Side-chain swaps in a nanobody modelled against MPT63

The target was MPT63, an immunogenic protein of Mycobacterium. The site examined spanned several strands and neighbouring loops, with both nonpolar and charged side chains. All structures and binding outcomes were computed, and none was measured.

Target sequence: MKFTSTTVKTGIGAAALAAAGVFGAGVASAAPPTVQSLGTSEALFDGPMVTNYTVSNLQPSNAVIPGYTPQGKLYQADVTVRSDGGTVTPLISDFNARAADGTTYRVLDTVPAPNGVPPAPLNQGQQANGEIYFDVTGPPPNGVVYNDGVEDVLIWTTPSNVTHP

Starting nanobody: QVQLVESGGGLVQAGDSLRLSCAASGLTSSIEAMGWFRQAPGREREFVASIDTSDGSTYGTDSVKGRFAISRDNAKNTMYLQMNSLKPEDTAVYYCAALVRRPTGSRRNYWGQGTQVTVSS

Predicted complex (target, then binder):
Amino acid sequence: MKFTSTTVKTGIGAAALAAAGVFGAGVASAAPPTVQSLGTSEALFDGPMVTNYTVSNLQPSNAVIPGYTPQGKLYQADVTVRSDGGTVTPLISDFNARAADGTTYRVLDTVPAPNGVPPAPLNQGQQANGEIYFDVTGPPPNGVVYNDGVEDVLIWTTPSNVTHP
Amino acid sequence: QVQLVESGGGLVQAGDSLRLSCAASGLTSSIEAMGWFRQAPGREREFVASIDTSDGSTYGTDSVKGRFAISRDNAKNTMYLQMNSLKPEDTAVYYCAALVRRPTGSRRNYWGQGTQVTVSS
């Protein structure tokens, strides 16, 4: 038997409301994506594996990516991946930048990203940091979304967009 | 959809034992794993323990190893956390979580409302 650790979830304004000692209001009734402010940690419980993600500093980028010429304006964000349980491999391919009108920009995961997230597996308690990039050909993004290929699962957005039920 | 309700929290003394329960209802056949998390004031929610519904394998964080045991009664769709040798550091709101396969094929987390455990010295 193995034991591993995880994960922060708040469907309500992150650390401050959680720190009040009263959590979980309304979370049992539906399965919407978890929505938090940029800079707040979000966790994904996957049985024995528990991955903690923090996405921050979504902004236009002056980075030069060798061999890649952006079609629009390059954006970047900082990502921290921590294993809270089990051995997890950082995966950035599921990240997307999202604009207010719903326009979505897939992460540039096939280019040699400067200061990219190291792909080495993380044992419990270890973390990796790096930058992810988006080629923004339309409206400017105001958030980053983790989408599992089917549905939005985790969302980091501006504080004004974090709704409280 | 799946609903989770925790119970069994309360105020206890250091060294005491307490058993938490998490009752699952709704489309419980889609649950692939269940787990316990906890959050102390001013801290991030942390993983405590989990159990796989297919083979009963259990996992737990190092800080509770040897003191806490997770189990599940499949017939009642209820998960338990037996907490022994409680310490003031175990004071937190304890949340039940479930990993559920949605009809879309997505795997999503569902969370309970939490139950308070307070351990006085």
């Amino acid at each position: 038997m193995k034991f591993t650790s995880t994960t922060v979830k708040t469907g309500i304004g992150a650390a401050a409301l959680a720190a009040a000692g009263v959590f979980g209001a309304g979370v049992a009734s539906a399965a919407p994506p978890t929505v938090q402010s940029l800079g707040t940690s979000e966790a994904l419980f996957d049985g024995p594996m528990v991955t903690n993600y923090t996405v921050s500093n979504l902004q236009p980028s002056n980075a030069v990516i060798p061999g890649y010429t952006p079609q629009g304006k390059l954006y970047q964000a900082d990502v921290t991946v921590r294993s809270d349980g089990g051995t997890v491999t950082p995966l950035i391919s599921d990240f997307n930048a999202r604009a207010a009108d719903g326009t979505t920009y897939r992460v540039l995961d096939t280019v040699p990203a400067p200061n990219g997230v190291p792909p080495a597996p993380l044992n419990q308690g270890q973390q990796a940091n790096g930058e992810i990039y988006f080629d923004v050909t339309g409206p400017p993004p105001n958030g980053v979304v983790y989408n599992d290929g089917v549905e939005d699962v985790l969302i980091w957005t501006t504080p004004s967009n974090v709704t409280h039920p | 959809q799946v609903q989770l309700v925790e119970s069994g929290g309360g105020l206890v003394q250091a060294g005491d034992s307490l058993r938490l329960s998490c009752a699952a209802s709704g489309l419980t056949s889609s649950i692939e794993a269940m787990g316990w998390f906890r959050q102390a004031p001013g801290r991030e929610r942390e993983f405590v323990a989990s159990i796989d519904t297919s083979d009963g394998s259990t996992y737990g964080t190092d800080s509770v190893k040897g003191r806490f045991a997770i189990s599940r009664d499949n017939a009642k769709n209820t998960m338990y956390l037996q907490m022994n040798s409680l310490k003031p550091e175990d004071t937190a709101v304890y949340y039940c979580a479930a990993l559920v396969r949605r009809p879309t094929g997505s795997r999503r987390n569902y969370w309970g409302q939490g139950t308070q455990v307070t351990v006085s010295s």

Residues were numbered sequentially along each chain, without an antibody numbering scheme. Each step swapped nanobody residues in the reference, the best design up to that point.

1. Serine was put in place of Ala33 (CDR1), which lay against target Phe45, and isoleucine in place of Ser106 (CDR3), which hydrogen-bonded to target Asp148 and touched Val150 and Glu151. The variant was predicted to bind worse and had no reliable pose. Isoleucine could not have kept the hydrogen bond, but either swap may have been responsible.

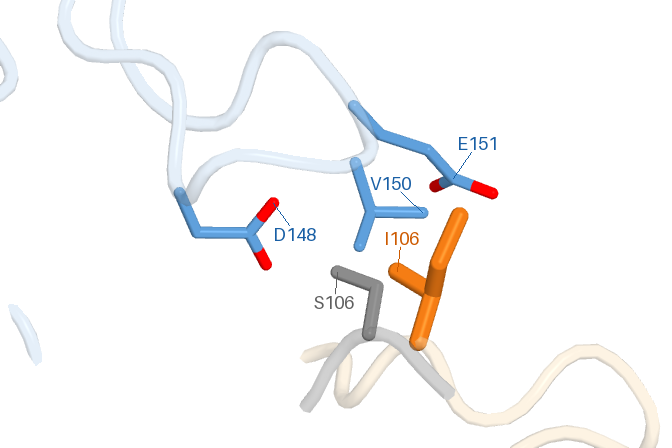
Isoleucine in place of Ser106 near target Asp148, Val150 and Glu151, with the old side chain gray, the new one orange and target residues blue. Throughout, dashed lines are the polar contacts of just the one model drawn; the text counts only contacts that most of the models share.

2. In CDR3, asparagine went in place of Ala97, which grazed target Phe45, and valine in place of Arg108, which hydrogen-bonded to the backbone of target Ala31 and Pro32 and formed a salt bridge with Glu151. The pair likely made binding much looser. No dependable pose emerged, and the cost of valine's nonpolar side chain could not be separated from that of a larger residue at 97.

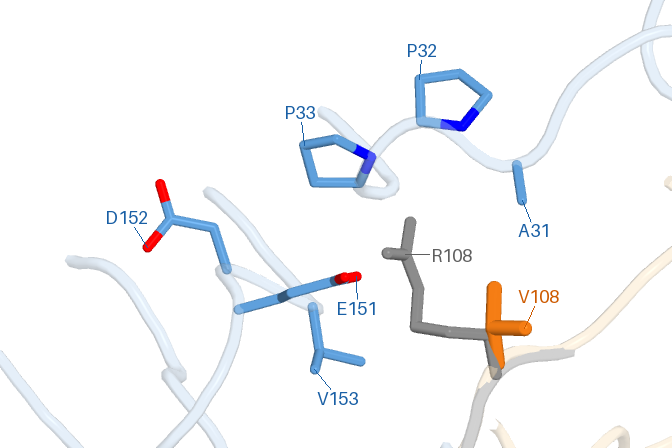
Valine in place of Arg108, with target Ala31, Pro32 and Glu151.

3. Lysine was put in place of Ser106 and phenylalanine in place of Arg108, both neighbours of target Glu151. This rendered the modelled nanobody much less potent at binding, with its position uncertain. A long lysine or a rigid ring may have fitted poorly, despite the positive charge offered to an acidic patch.

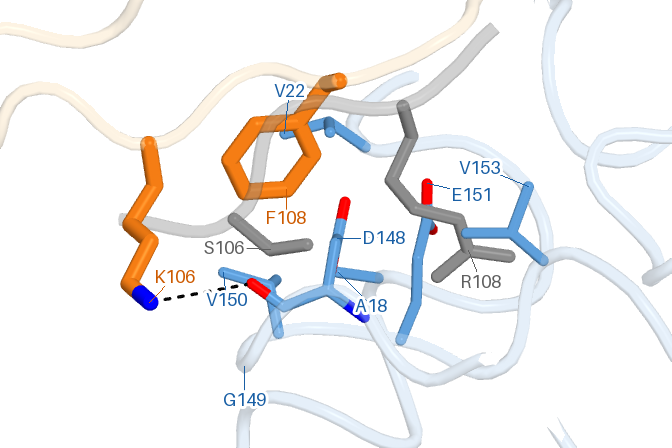
Lysine in place of Ser106 and phenylalanine in place of Arg108, with target Asp148, Val150, Glu151 and Val153.

4. This step evaluated lysine in place of Gly35 (CDR1), which had only marginal contact with target Phe45. The result was a far looser predicted binder, without a settled pose. There was probably little room for a long, charged side chain beside the ring.

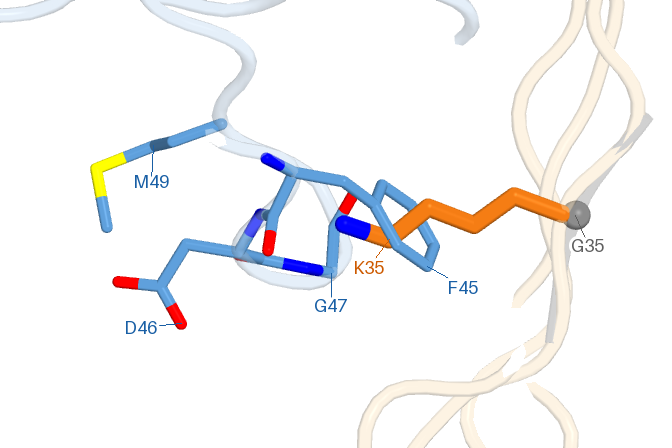
Lysine in place of Gly35, with target Phe45, Asp46 and Gly47.

5. Asparagine went in place of the same Gly35, and glutamate in place of Thr104 (CDR3), a hydrogen-bond partner of target Glu151. The variant performed far worse than the reference in prediction and could not be placed reliably. Crowding at Phe45 and repulsion between the glutamates were both plausible causes.

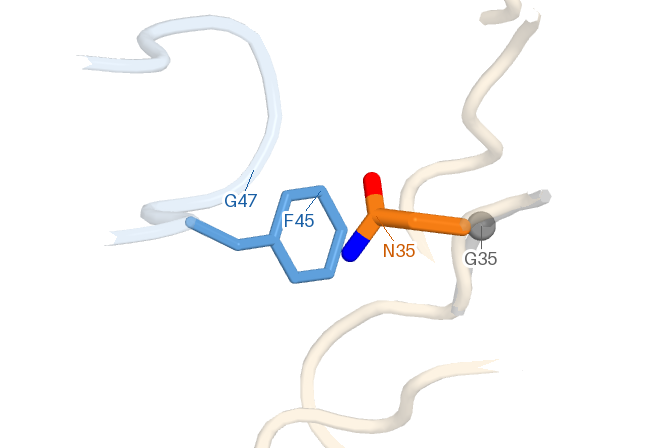
Asparagine in place of Gly35, with target Phe45 and Gly47.

6. Serine in place of Ala33, beside target Phe45, was combined with asparagine in place of Arg108, which bridged to target Glu151. The variant was predicted to bind worse, and its pose was unresolved. Serine may have suited the nonpolar ring less well, or asparagine may have been too short to reach a partner.

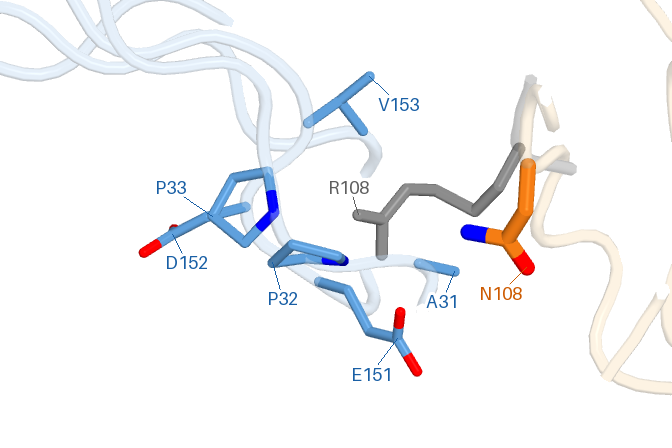
Asparagine in place of Arg108, with target Ala31, Pro32 and Glu151.

7. Glycine was put in place of Tyr59 (CDR2), which rested on target Pro48, and threonine in place of Ala98 (CDR3), which brushed target Phe45. The pair likely made binding tighter, and both were carried into the new reference. Gly59 made no consistent contact and Thr98 still only brushed the ring, but the pose shifted. Nanobody Phe47 gained contact with target Gly85, and nanobody Ser50 hydrogen-bonded to the backbone of target Gly47. Removing the tyrosine may have allowed this reseating, although this step did not separate the swaps.

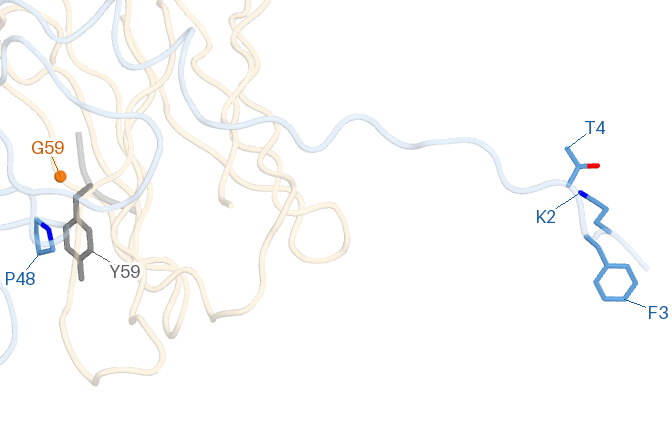
Glycine in place of Tyr59, with target Pro48 and Lys2 to Thr4.

8. Tyrosine was restored in place of Gly59, which had no lasting target contact. This rendered the nanobody much less potent in predicted binding, with no trustworthy pose. Glycine therefore mattered, at least with Thr98 present, perhaps because the ring obstructed the shifted arrangement.

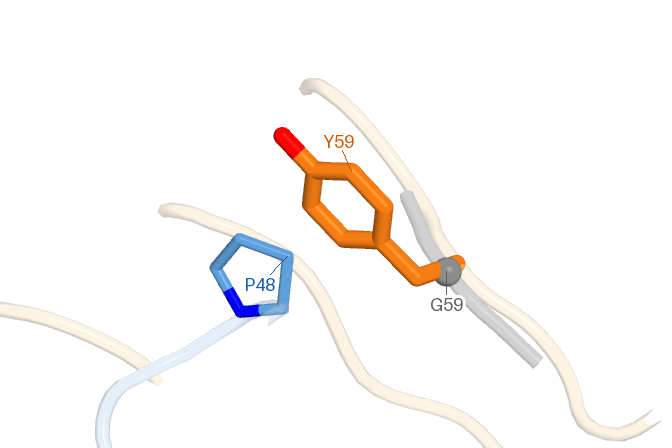
Tyrosine in place of Gly59, with target Pro48.

9. This step evaluated lysine in place of Arg102 (CDR3) and glycine in place of Arg108. Both arginines touched target Ala31 and formed salt bridges with Glu151, and Arg108 also reached target Val153. The result was a far looser predicted binder of uncertain orientation. Lysine kept the charge but changed the bonding geometry, while glycine removed a whole side chain, and either could have contributed.

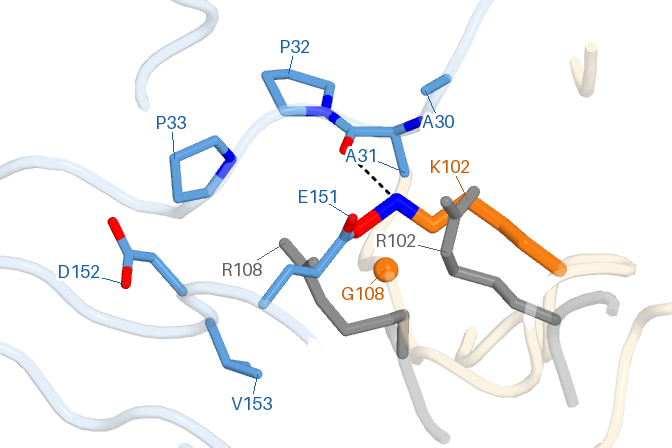
Lysine in place of Arg102 and glycine in place of Arg108, with target Ala31, Glu151 and Val153.

10. Glycine went in place of both Arg107 and Asn109 in CDR3. The arginine formed a salt bridge with target Asp46, and the asparagine lay against target Phe45 and hydrogen-bonded to its backbone. The modelled variant performed far worse and found no clear pose. It had probably lost neighbouring anchors and gained loop flexibility.

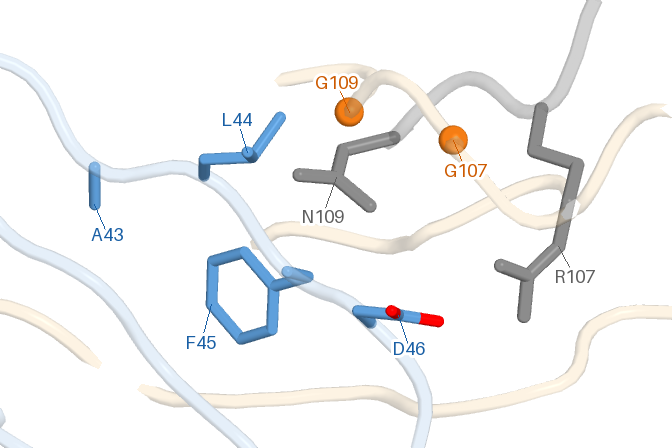
Glycine in place of Arg107 and Asn109, with target Phe45 and Asp46.

11. Valine was put in place of Thr104, which hydrogen-bonded to target Glu151. The variant was predicted to bind far worse and could not be positioned with confidence. Valine resembles threonine in shape but lacks its hydroxyl, so that hydrogen bond was probably important.

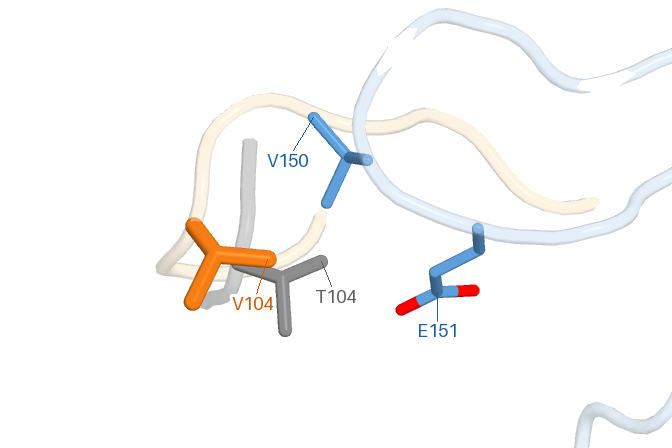
Valine in place of Thr104, with target Val150 and Glu151.

12. Leucine went in place of Asp52 (CDR2), which made no regular contact with the target. The swap likely made binding tighter and joined the reference. Leu52 packed against target Gly47 and Pro48. As the pose shifted, nanobody Ser50 lost its backbone hydrogen bond and Arg108 lost contact with target Val153. A hydrophobic side chain presumably suited this glycine–proline turn better than a carboxylate, enough to outweigh those losses.

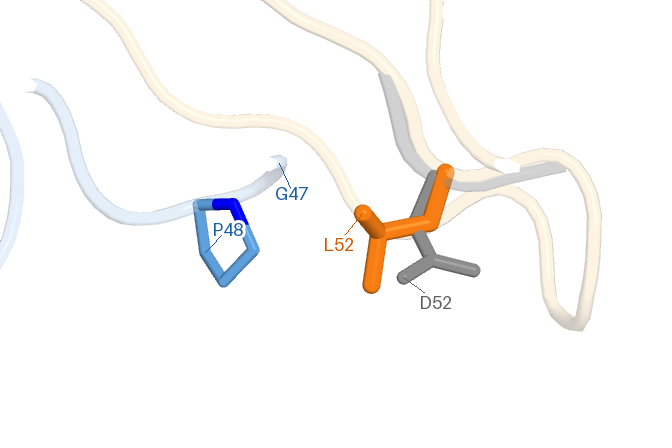
Leucine in place of Asp52, with target Gly47 and Pro48.

13. Tyrosine was put in place of Thr58 (CDR2), which had no stable target contact, and glutamate in place of Arg107, the partner of target Asp46. This rendered predicted binding much less potent and left the pose undetermined. Setting one acid against another was a likely cause, though the tyrosine was not tested alone.

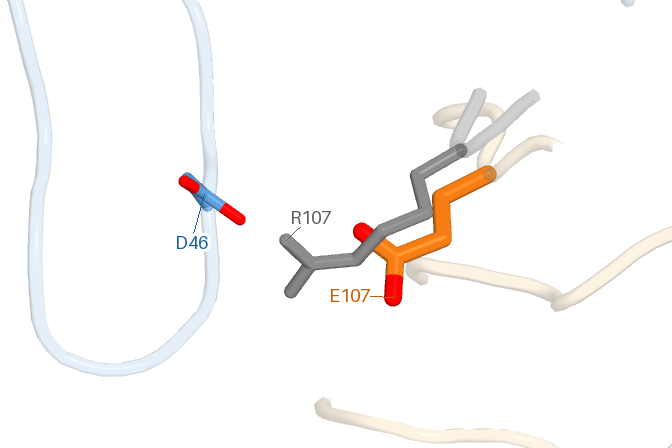
Glutamate in place of Arg107, with target Asp46.

14. This step evaluated isoleucine in place of Ser50 (CDR2), which sat against target Phe45. The result was a far looser predicted binder with no credible pose. Although hydrophobic, the branched side chain was probably too large for the space beside the ring.

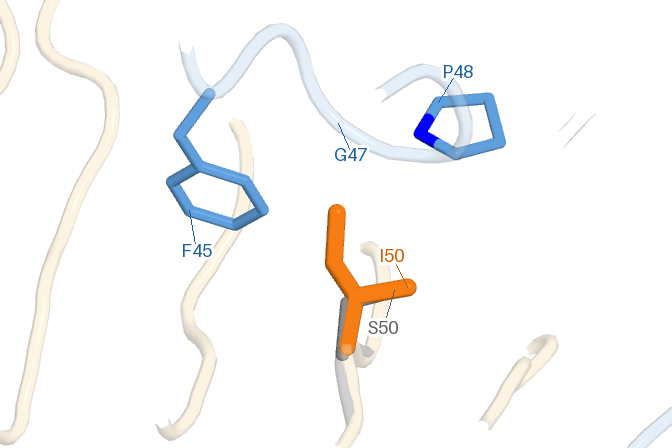
Isoleucine in place of Ser50, with target Phe45, Gly47 and Pro48.

15. Glutamine went in place of Arg108, which touched target Ala31, hydrogen-bonded to its backbone and formed a salt bridge with Glu151. The variant performed far better in prediction and became the reference. Gln108 packed against target Pro32 and Val153 and hydrogen-bonded to the backbone of Asp152. The pose shifted, adding contacts from nanobody Phe37 to target Ala43, Thr104 to target Glu151, and Tyr110 to target Pro32. The salt bridge from position 108 was thus dispensable, and glutamine's length and neutral amide seemed to fit better. The earlier replacements here had all come with second swaps, so their own effects remained unknown.

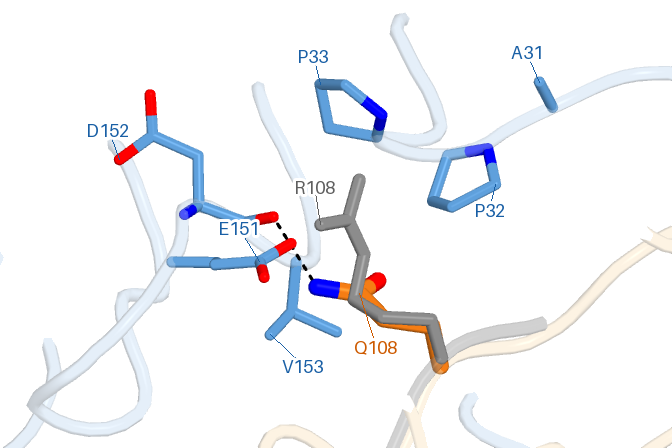
Glutamine in place of Arg108, with target Pro32, Glu151, Asp152 and Val153.

16. Glycine alone was put in place of Arg107, still paired with target Asp46. The variant was predicted to bind far worse, and no firm pose was obtained. Together with steps 10 and 13, this suggested that the salt bridge was a main anchor, though added flexibility may also have hurt.

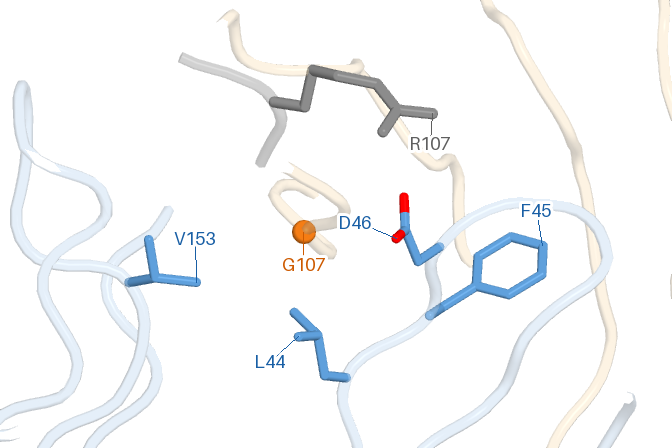
Glycine in place of Arg107, with target Phe45 and Asp46.

The best design was that of step 15, carrying Leu52, Gly59, Thr98 and Gln108. It was predicted to bind far better than the starting nanobody, with a confidently modelled interface.

Final nanobody: QVQLVESGGGLVQAGDSLRLSCAASGLTSSIEAMGWFRQAPGREREFVASILTSDGSTGGTDSVKGRFAISRDNAKNTMYLQMNSLKPEDTAVYYCATLVRRPTGSRQNYWGQGTQVTVSS

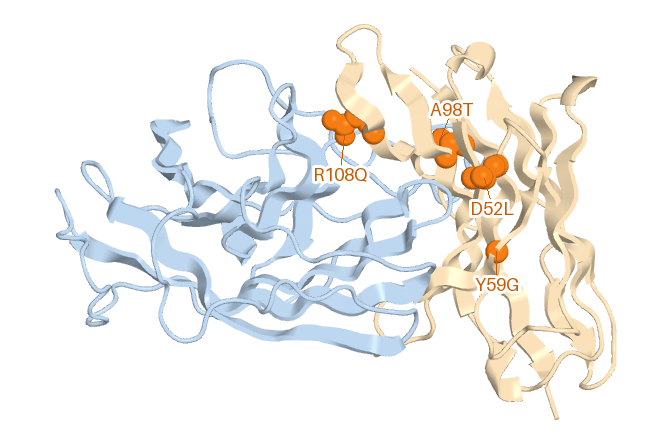
The final complex, with the target pale blue, the nanobody pale orange and side chains that differ from the start as orange spheres.

The predictions favored a close fit around target Phe45, supplied by nanobody Ala33, Phe37, Ser50, Leu99 and Asn109, with positions 35 and 50 kept small. Near target Gly47 and Pro48, they favored hydrophobic leucine at nanobody position 52 and glycine at 59, at least alongside Thr98. The target's acids were matched by positive charges and hydroxyls: nanobody Arg107 at Asp46, Arg102 and Thr104 at Glu151, and Ser106 at Asp148. Of these, only Arg107 and Thr104 were tested singly. Position 108 did best with glutamine, lying against target Pro32 and Val153 and bonding to the Asp152 backbone. Nanobody Glu44 paired with target Arg82 and Phe47 covered target Val50, though neither was varied. The clearest things to avoid, on these predictions, were bulk at nanobody positions 35, 50 and 59, and loss of the hydroxyl at 104 or the arginine at 107.